# Side-chain swaps in a minibinder against an Apea-like HEPN domain

Our target was an Apea-like HEPN domain-containing protein from Gammaproteobacteria, or possibly one domain of it. The site combined a helical surface, bearing aromatic and charged side chains, with neighboring strands.

The target sequence: MEQMDELSFTFFKLFSRMEYALKAASFNNGDGNANANWTAFAGHIDAAFQALDDSSLKEAIEYILKNPPKKQVIKDGLINWSSVEPSHQNTTDLLILYIRRVRNNLFHGGKFNEHWFDPERSEELISSSICVLESALPLSQDVQDAYDG

The starting binder, 93 residues long: SALAVYRKIFDGNYNSLMSFAREVGKKSKLGRRIYKKVKKDANKVRKEFYYRVENDEDNREKILDEFQDALFDLAAILILNYGDVVKEGDEEN

Every structure and outcome here was computed, and none was measured in an assay.

The binder met the target through its first and third helices. Each mutant was built on the best design so far, which we will call the reference, and was judged against it.

## Ser16 to Ala, Phe20 to Asn and Tyr82 to Ala

Against the reference, these three swaps were predicted to leave a poorer binder. On binder helix 1, Ala16 lost serine's hydrogen bond to the backbone of target Gly110. Binder Phe20 and, on helix 3, Tyr82 had both rested on target Phe9, whereas their replacements met target Phe112, Asn20 with a backbone hydrogen bond. Losing the aromatic packing may have hurt, although no swap was tested alone.

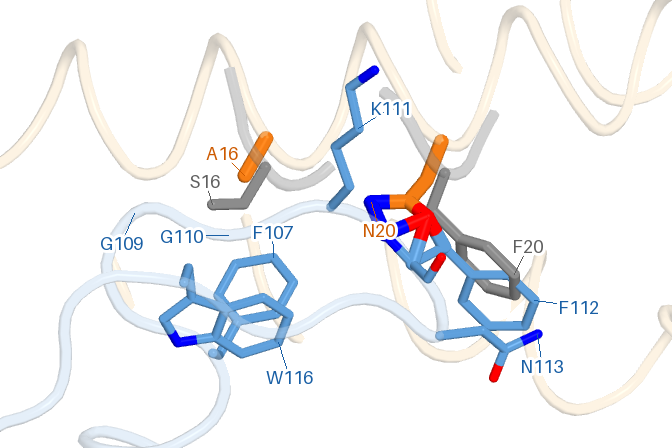
Binder Ser16 to Ala and Phe20 to Asn near target Phe107, Gly110 and Phe112, with old side chains gray, new ones orange and target residues blue. These views use one predicted model apiece and draw its polar contacts as dashes; some don't hold up in repeat predictions, and the text doesn't count them.

## Ile9 to Lys

When Ile9 to Lys was introduced, the predicted verdict for binding was essentially no change. On helix 1, isoleucine had lain against target Gln72, Ile74 and Ile79. Lysine kept only Gln72 but hydrogen-bonded to it, perhaps offsetting the lost hydrophobic contact. The starting design remained the reference.

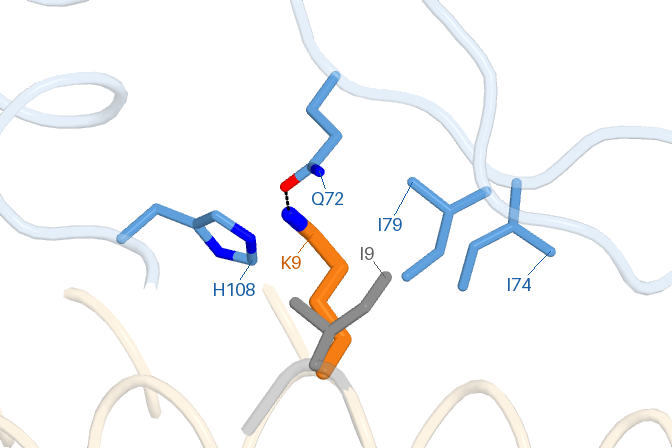
Binder Ile9 to Lys beside target Gln72, Ile74 and Ile79.

## Asn13 to Tyr

Relative to the reference, Asn13 to Tyr was predicted to favor complex formation strongly. This helix 1 asparagine had touched target Phe107 and hydrogen-bonded to its backbone. Tyrosine instead bonded to the backbone of target Asn104 and lay against Asn104 and His108, suggesting that a polar ring suited the spot by supplying both packing surface and a hydrogen bond.

Elsewhere, binder Ser16 and Leu17 settled onto target Phe107, and binder Asp69 gained a salt bridge to target Arg100, while contacts with target Phe9, Gly77 and Gly110 were lost. We carried Tyr13 forward.

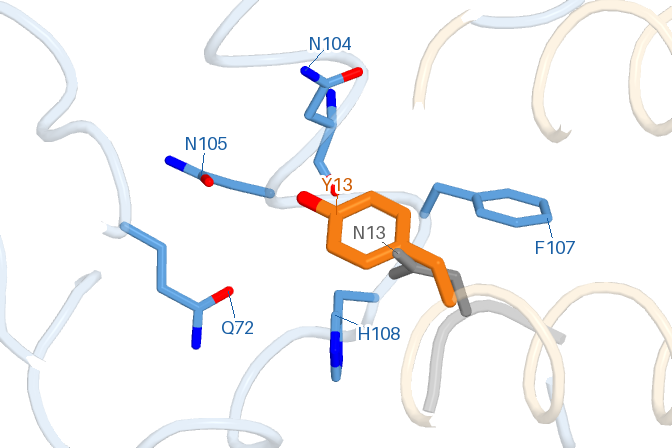
Binder Asn13 to Tyr beside target Asn104, Phe107 and His108.

## Leu80 to Val

In our computational screen, Leu80 to Val was predicted to weaken binding greatly. From helix 3, leucine had reached target Ser16 and Arg17, but valine made no lasting contact. Both side chains are hydrophobic, so the likely problem was reach, valine being one carbon shorter.

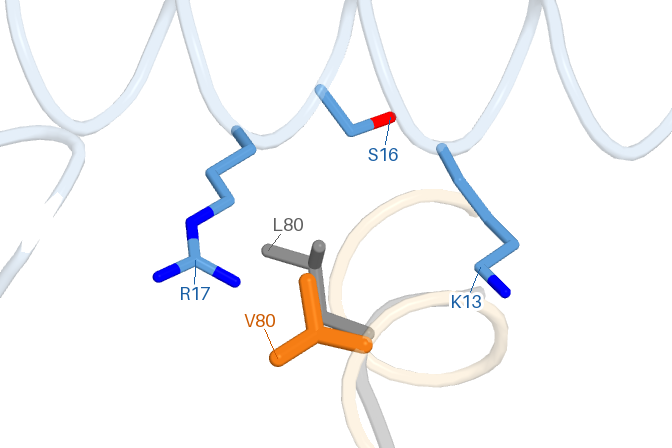
Binder Leu80 to Val near target Lys13, Ser16 and Arg17.

## Gly12 to Leu, Tyr13 to Gln and Ala76 to Val

Consider these swaps together, which made predicted binding far worse. Binder Leu12 gained packing against target Ile79, and binder Val76 against target Phe12 and Ser16, but Gln13 lost tyrosine's hydrogen bond and only grazed the target. The whole binder shifted, and its Tyr6 and Ile9 gave up contacts with the target strands. The missing ring, the added bulk or both could have been responsible.

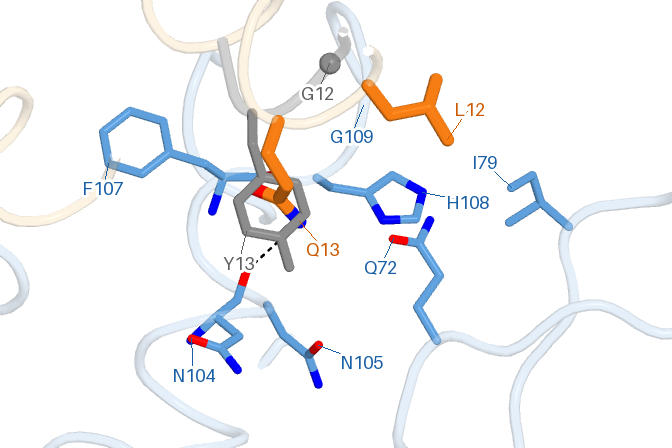
Binder Tyr13 to Gln and Gly12 to Leu near target Ile79, Asn104, Phe107 and His108.

## Phe72 to Trp

The modelled interaction of the Phe72 to Trp mutant kept roughly the strength of the reference. On helix 3, phenylalanine had nestled against target Phe12, Phe15 and Arg103. Tryptophan retained these, added target Phe107 and hydrogen-bonded to target Glu19. There was apparently room for a larger ring, but the extra contacts brought no clear benefit, and Phe72 stayed.

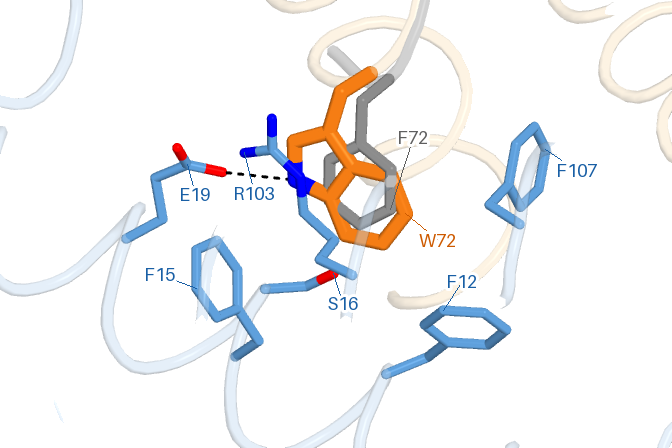
Binder Phe72 to Trp among target Phe12, Phe15, Glu19, Arg103 and Phe107.

## Ser1 to Asn, Tyr13 to Asn and Ser19 to His

Against the reference, this combination was predicted to leave a much poorer binder. Binder position 1 made no stable contact either way, and position 19 traded a hydrogen bond to the backbone of target Met1 for one to target Lys111. Binder Asn13 touched target Phe107 but surrendered tyrosine's hold on Asn104 and His108. Given the earlier single swap at position 13, that reversal was the likeliest cause.

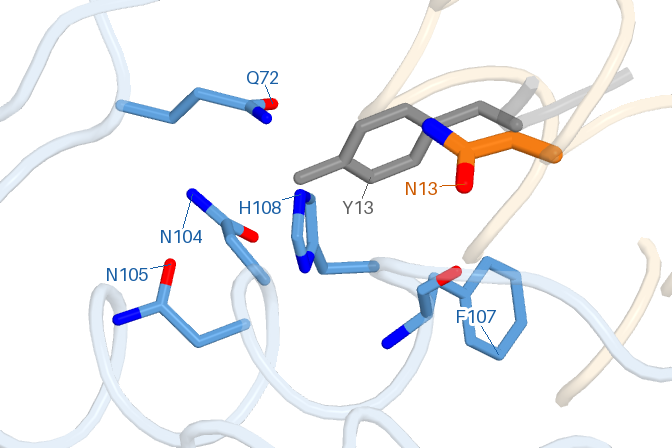
Binder Tyr13 to Asn beside target Asn104, Phe107 and His108.

## Val5 to Ala

With Val5 to Ala introduced, the computed verdict for binding was improvement. Early in helix 1, valine had touched target Ile74 and Ile79, whereas alanine touched only Ile74. Binder Ser16 also gained a hydrogen bond to the backbone of target His108. A smaller side chain may have let the helix sit more comfortably, and alanine generally favors helices more than valine does. Ala5 joined the reference.

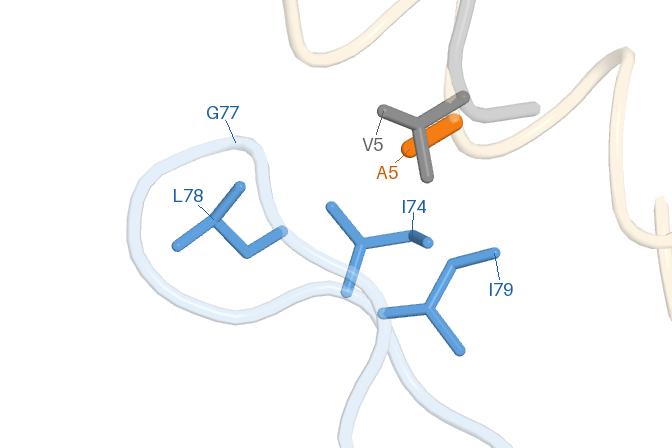
Binder Val5 to Ala near target Ile74 and Ile79.

## Asp69 to Glu

Relative to the reference, Asp69 to Glu seemed to leave predicted complex formation unaffected. Either acid on helix 3 formed salt bridges with target Arg100 and Arg103, although the longer glutamate also approached the like charge of target Glu19. Charge appeared to matter more than length, and the reference was unchanged.

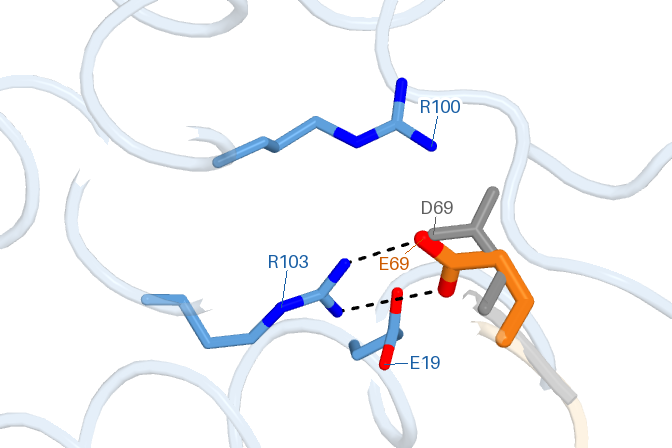
Binder Asp69 to Glu among target Glu19, Arg100 and Arg103.

## Asp90 to Ala

In our screen, Asp90 to Ala was predicted to leave binding about the same. Neither side chain engaged the target from this far end of helix 3, and the swap was not kept. The hydrogen bond from binder Ser16 to target His108 disappeared without evident cost, suggesting that it contributed little.

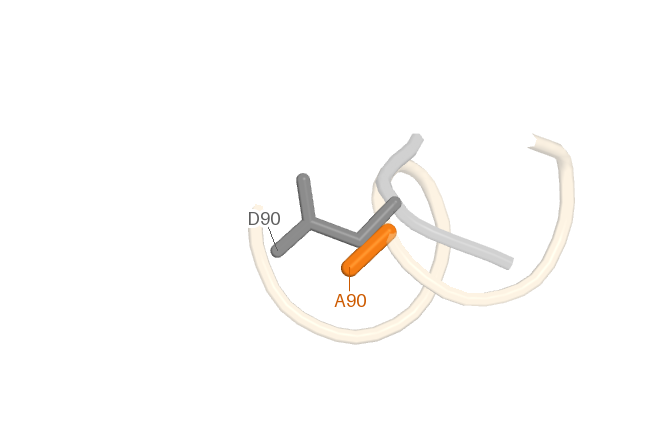
Binder Asp90 to Ala, with no target residue close enough to be drawn.

## Leu17 to Glu, Glu61 to Gln and Phe72 to Val

Consider next this trio, which worsened predicted binding sharply. Binder Glu17 still met target Phe107, but put a charge against a nonpolar ring. On helix 3, Gln61 lost glutamate's salt bridge to target Lys71, while Val72 kept target Arg103 but no longer reached Phe12 or Phe15. Each change was plausibly costly, and their shares could not be separated here.

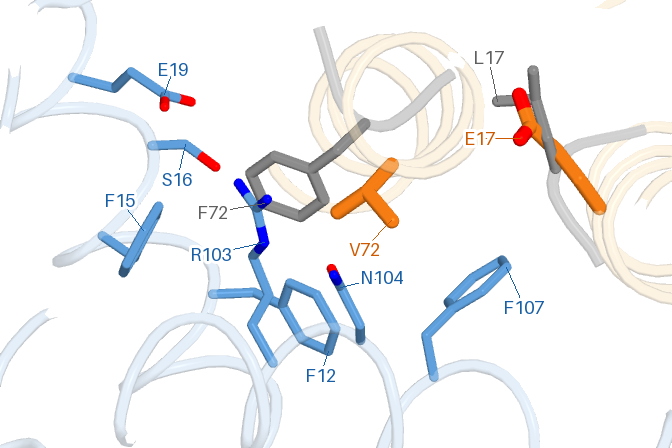
Binder Phe72 to Val and Leu17 to Glu near target Phe12, Phe15, Arg103 and Phe107.

## Lys8 to Ala, Asp65 to Leu and Tyr82 to Gln

The modelled interaction of this mutant lost a great deal of strength against the reference. Binder Lys8 had leaned on target Ile79, which alanine scarcely reached. Binder Leu65 could not replace aspartate's salt bridge to target Lys71, and binder Gln82 still met target Phe9, but without an aromatic ring. Losses on both helices may have added up.

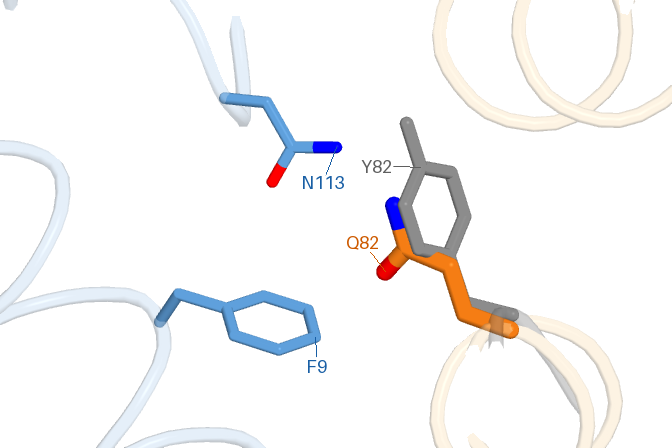
Binder Tyr82 to Gln beside target Phe9 and Asn113.

## Ser1 to Thr, Glu61 to Trp and Ile79 to Leu

Against the reference, these swaps were predicted to give a far poorer binder. Binder position 1 only brushed target Gly77, as before. On helix 3, Trp61 exchanged a salt bridge to target Lys71 for packing along the strand from Lys71 to Ile74. Binder Leu79 kept target Phe9 and Phe12 but lost Lys13, and its neighbors Leu80 and Tyr82 also lost contacts. The new packing apparently did not compensate, though no one swap could be blamed.

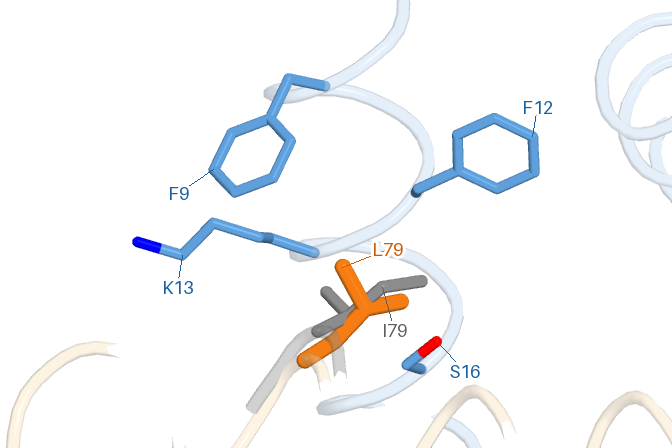
Binder Ile79 to Leu near target Phe9, Phe12 and Lys13.

## Tyr13 to His

When Tyr13 to His was introduced, the predicted verdict was little or no change. Histidine preserved the hydrogen bond to the backbone of target Asn104 and the packing against Asn104 and His108, and also touched Phe107. This supported the idea that a ring able to hydrogen-bond suited the position. Tyr13 stayed in the reference.

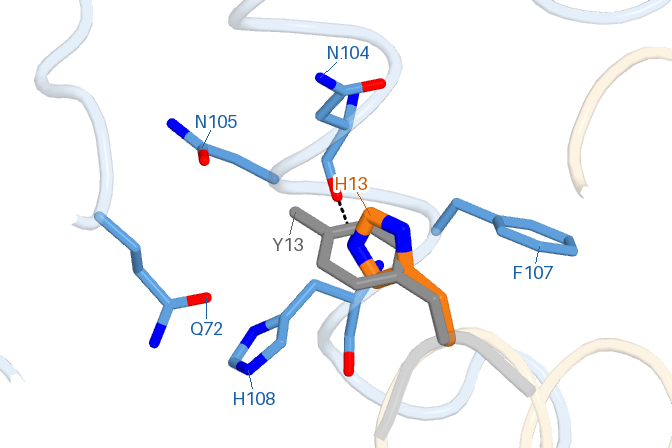
Binder Tyr13 to His beside target Asn104, Phe107 and His108.

## Ala5 to Phe

Relative to the reference, Ala5 to Phe was predicted to disfavor complex formation. Where alanine had met only target Ile74, phenylalanine also spread over Gly77, Leu78 and Ile79, so lost contact could not explain the result. Alanine had now outranked both valine and phenylalanine, suggesting that bulk was unwelcome here.

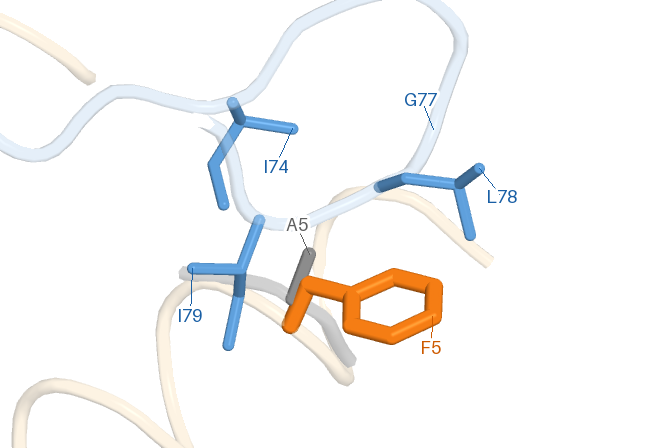
Binder Ala5 to Phe near target Ile74, Gly77, Leu78 and Ile79.

## Asp65 to Leu

In our screen, Asp65 to Leu on its own was predicted to weaken binding. Leucine lost the salt bridge to target Lys71 and found no other steady partner. A helical turn away, binder Asp69 also lost its bridges to target Arg100 and Arg103, so Asp65 may have helped hold this acidic stretch against the target's positive charges.

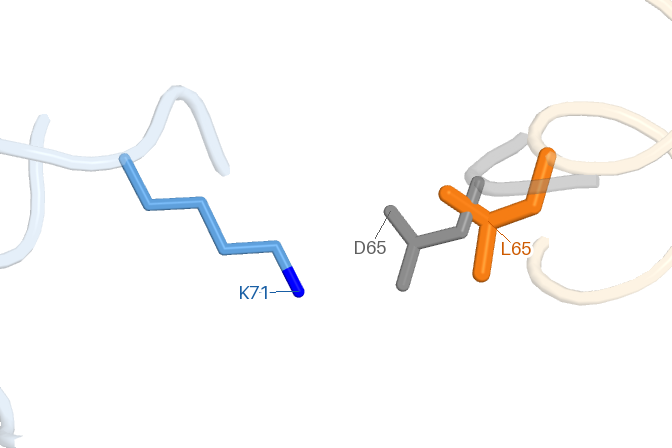
Binder Asp65 to Leu beside target Lys71.

## Gln68 to Ile, Asp69 to Glu and Gly83 to Glu

Consider these helix 3 swaps, which together improved predicted binding. Binder Ile68, like glutamine before it, only skimmed target Asn104. Binder Glu69 kept the bridges to target Arg100 and Arg103 while nearing Glu19, a change that had been neutral alone. Binder Glu83 formed a salt bridge with target Lys13, where glycine had offered no stable contact. That bridge was a plausible source of the gain, but the swaps at 68 and 83 were never isolated. All three were carried forward.

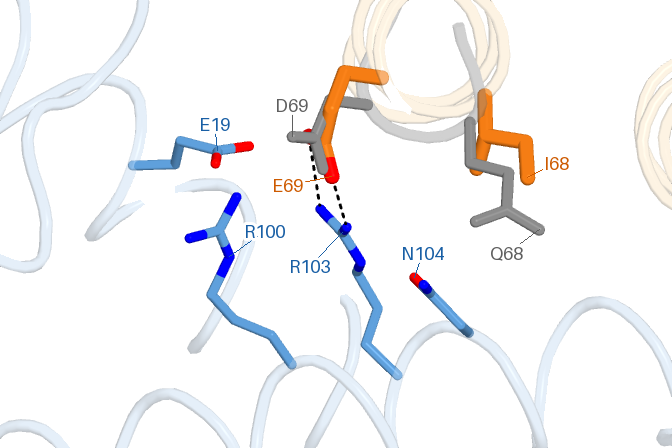
Binder Asp69 to Glu and Gln68 to Ile near target Glu19, Arg100, Arg103 and Asn104.

## Phe72 to Val

The modelled interaction of the Phe72 to Val mutant lost strength against the reference. In this background, phenylalanine lay against target Arg103, Asn104 and Phe107, and valine no longer reached Asn104. Since tryptophan had been tolerated, the position seemed to call for a large, probably aromatic, side chain. Phe72 was retained.

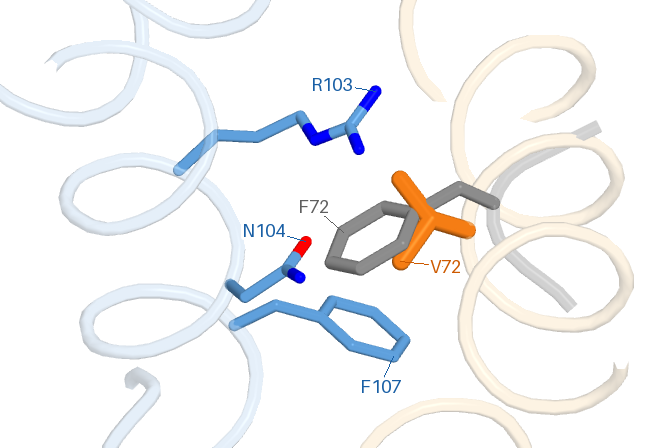
Binder Phe72 to Val beside target Arg103, Asn104 and Phe107.

## The final design and what the target wanted

The best design carried Val5 to Ala, Asn13 to Tyr, Gln68 to Ile, Asp69 to Glu and Gly83 to Glu. It was predicted to bind far better than the start, and its interface was modelled with confidence.

Its sequence: SALAAYRKIFDGYYNSLMSFAREVGKKSKLGRRIYKKVKKDANKVRKEFYYRVENDEDNREKILDEFIEALFDLAAILILNYEDVVKEGDEEN

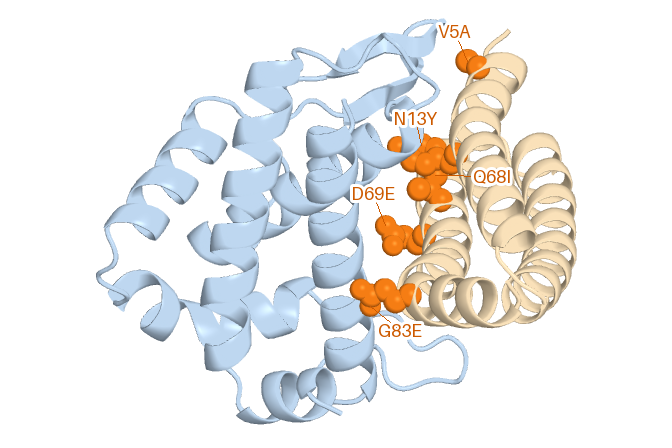
The whole final complex, with the target pale blue, the binder pale orange and side chains that differ from the start as orange spheres.

On binder helix 1, the predictions favored a hydrogen-bonding ring, tyrosine or histidine, at position 13 against target Asn104 and His108. They also favored a small residue at position 5 beside target Ile74.

On binder helix 3, they favored a large aromatic at position 72 against target Arg103, and leucine's reach at position 80 toward target Ser16 and Arg17. Acids at binder positions 65 and 69 matched target Lys71, Arg100 and Arg103. Evidence from combined swaps also pointed, less firmly, to an acid at 83 facing target Lys13, and to keeping binder Leu17, Ile79 and Tyr82 against the target's phenylalanines.

The changes to avoid were losing the ring at binder position 13, shortening 72 or 80, enlarging 5 and removing the charge at 65. Extra contacts alone did not ensure better predicted binding, which seemed to depend on side chains whose size and charge matched the patch they faced.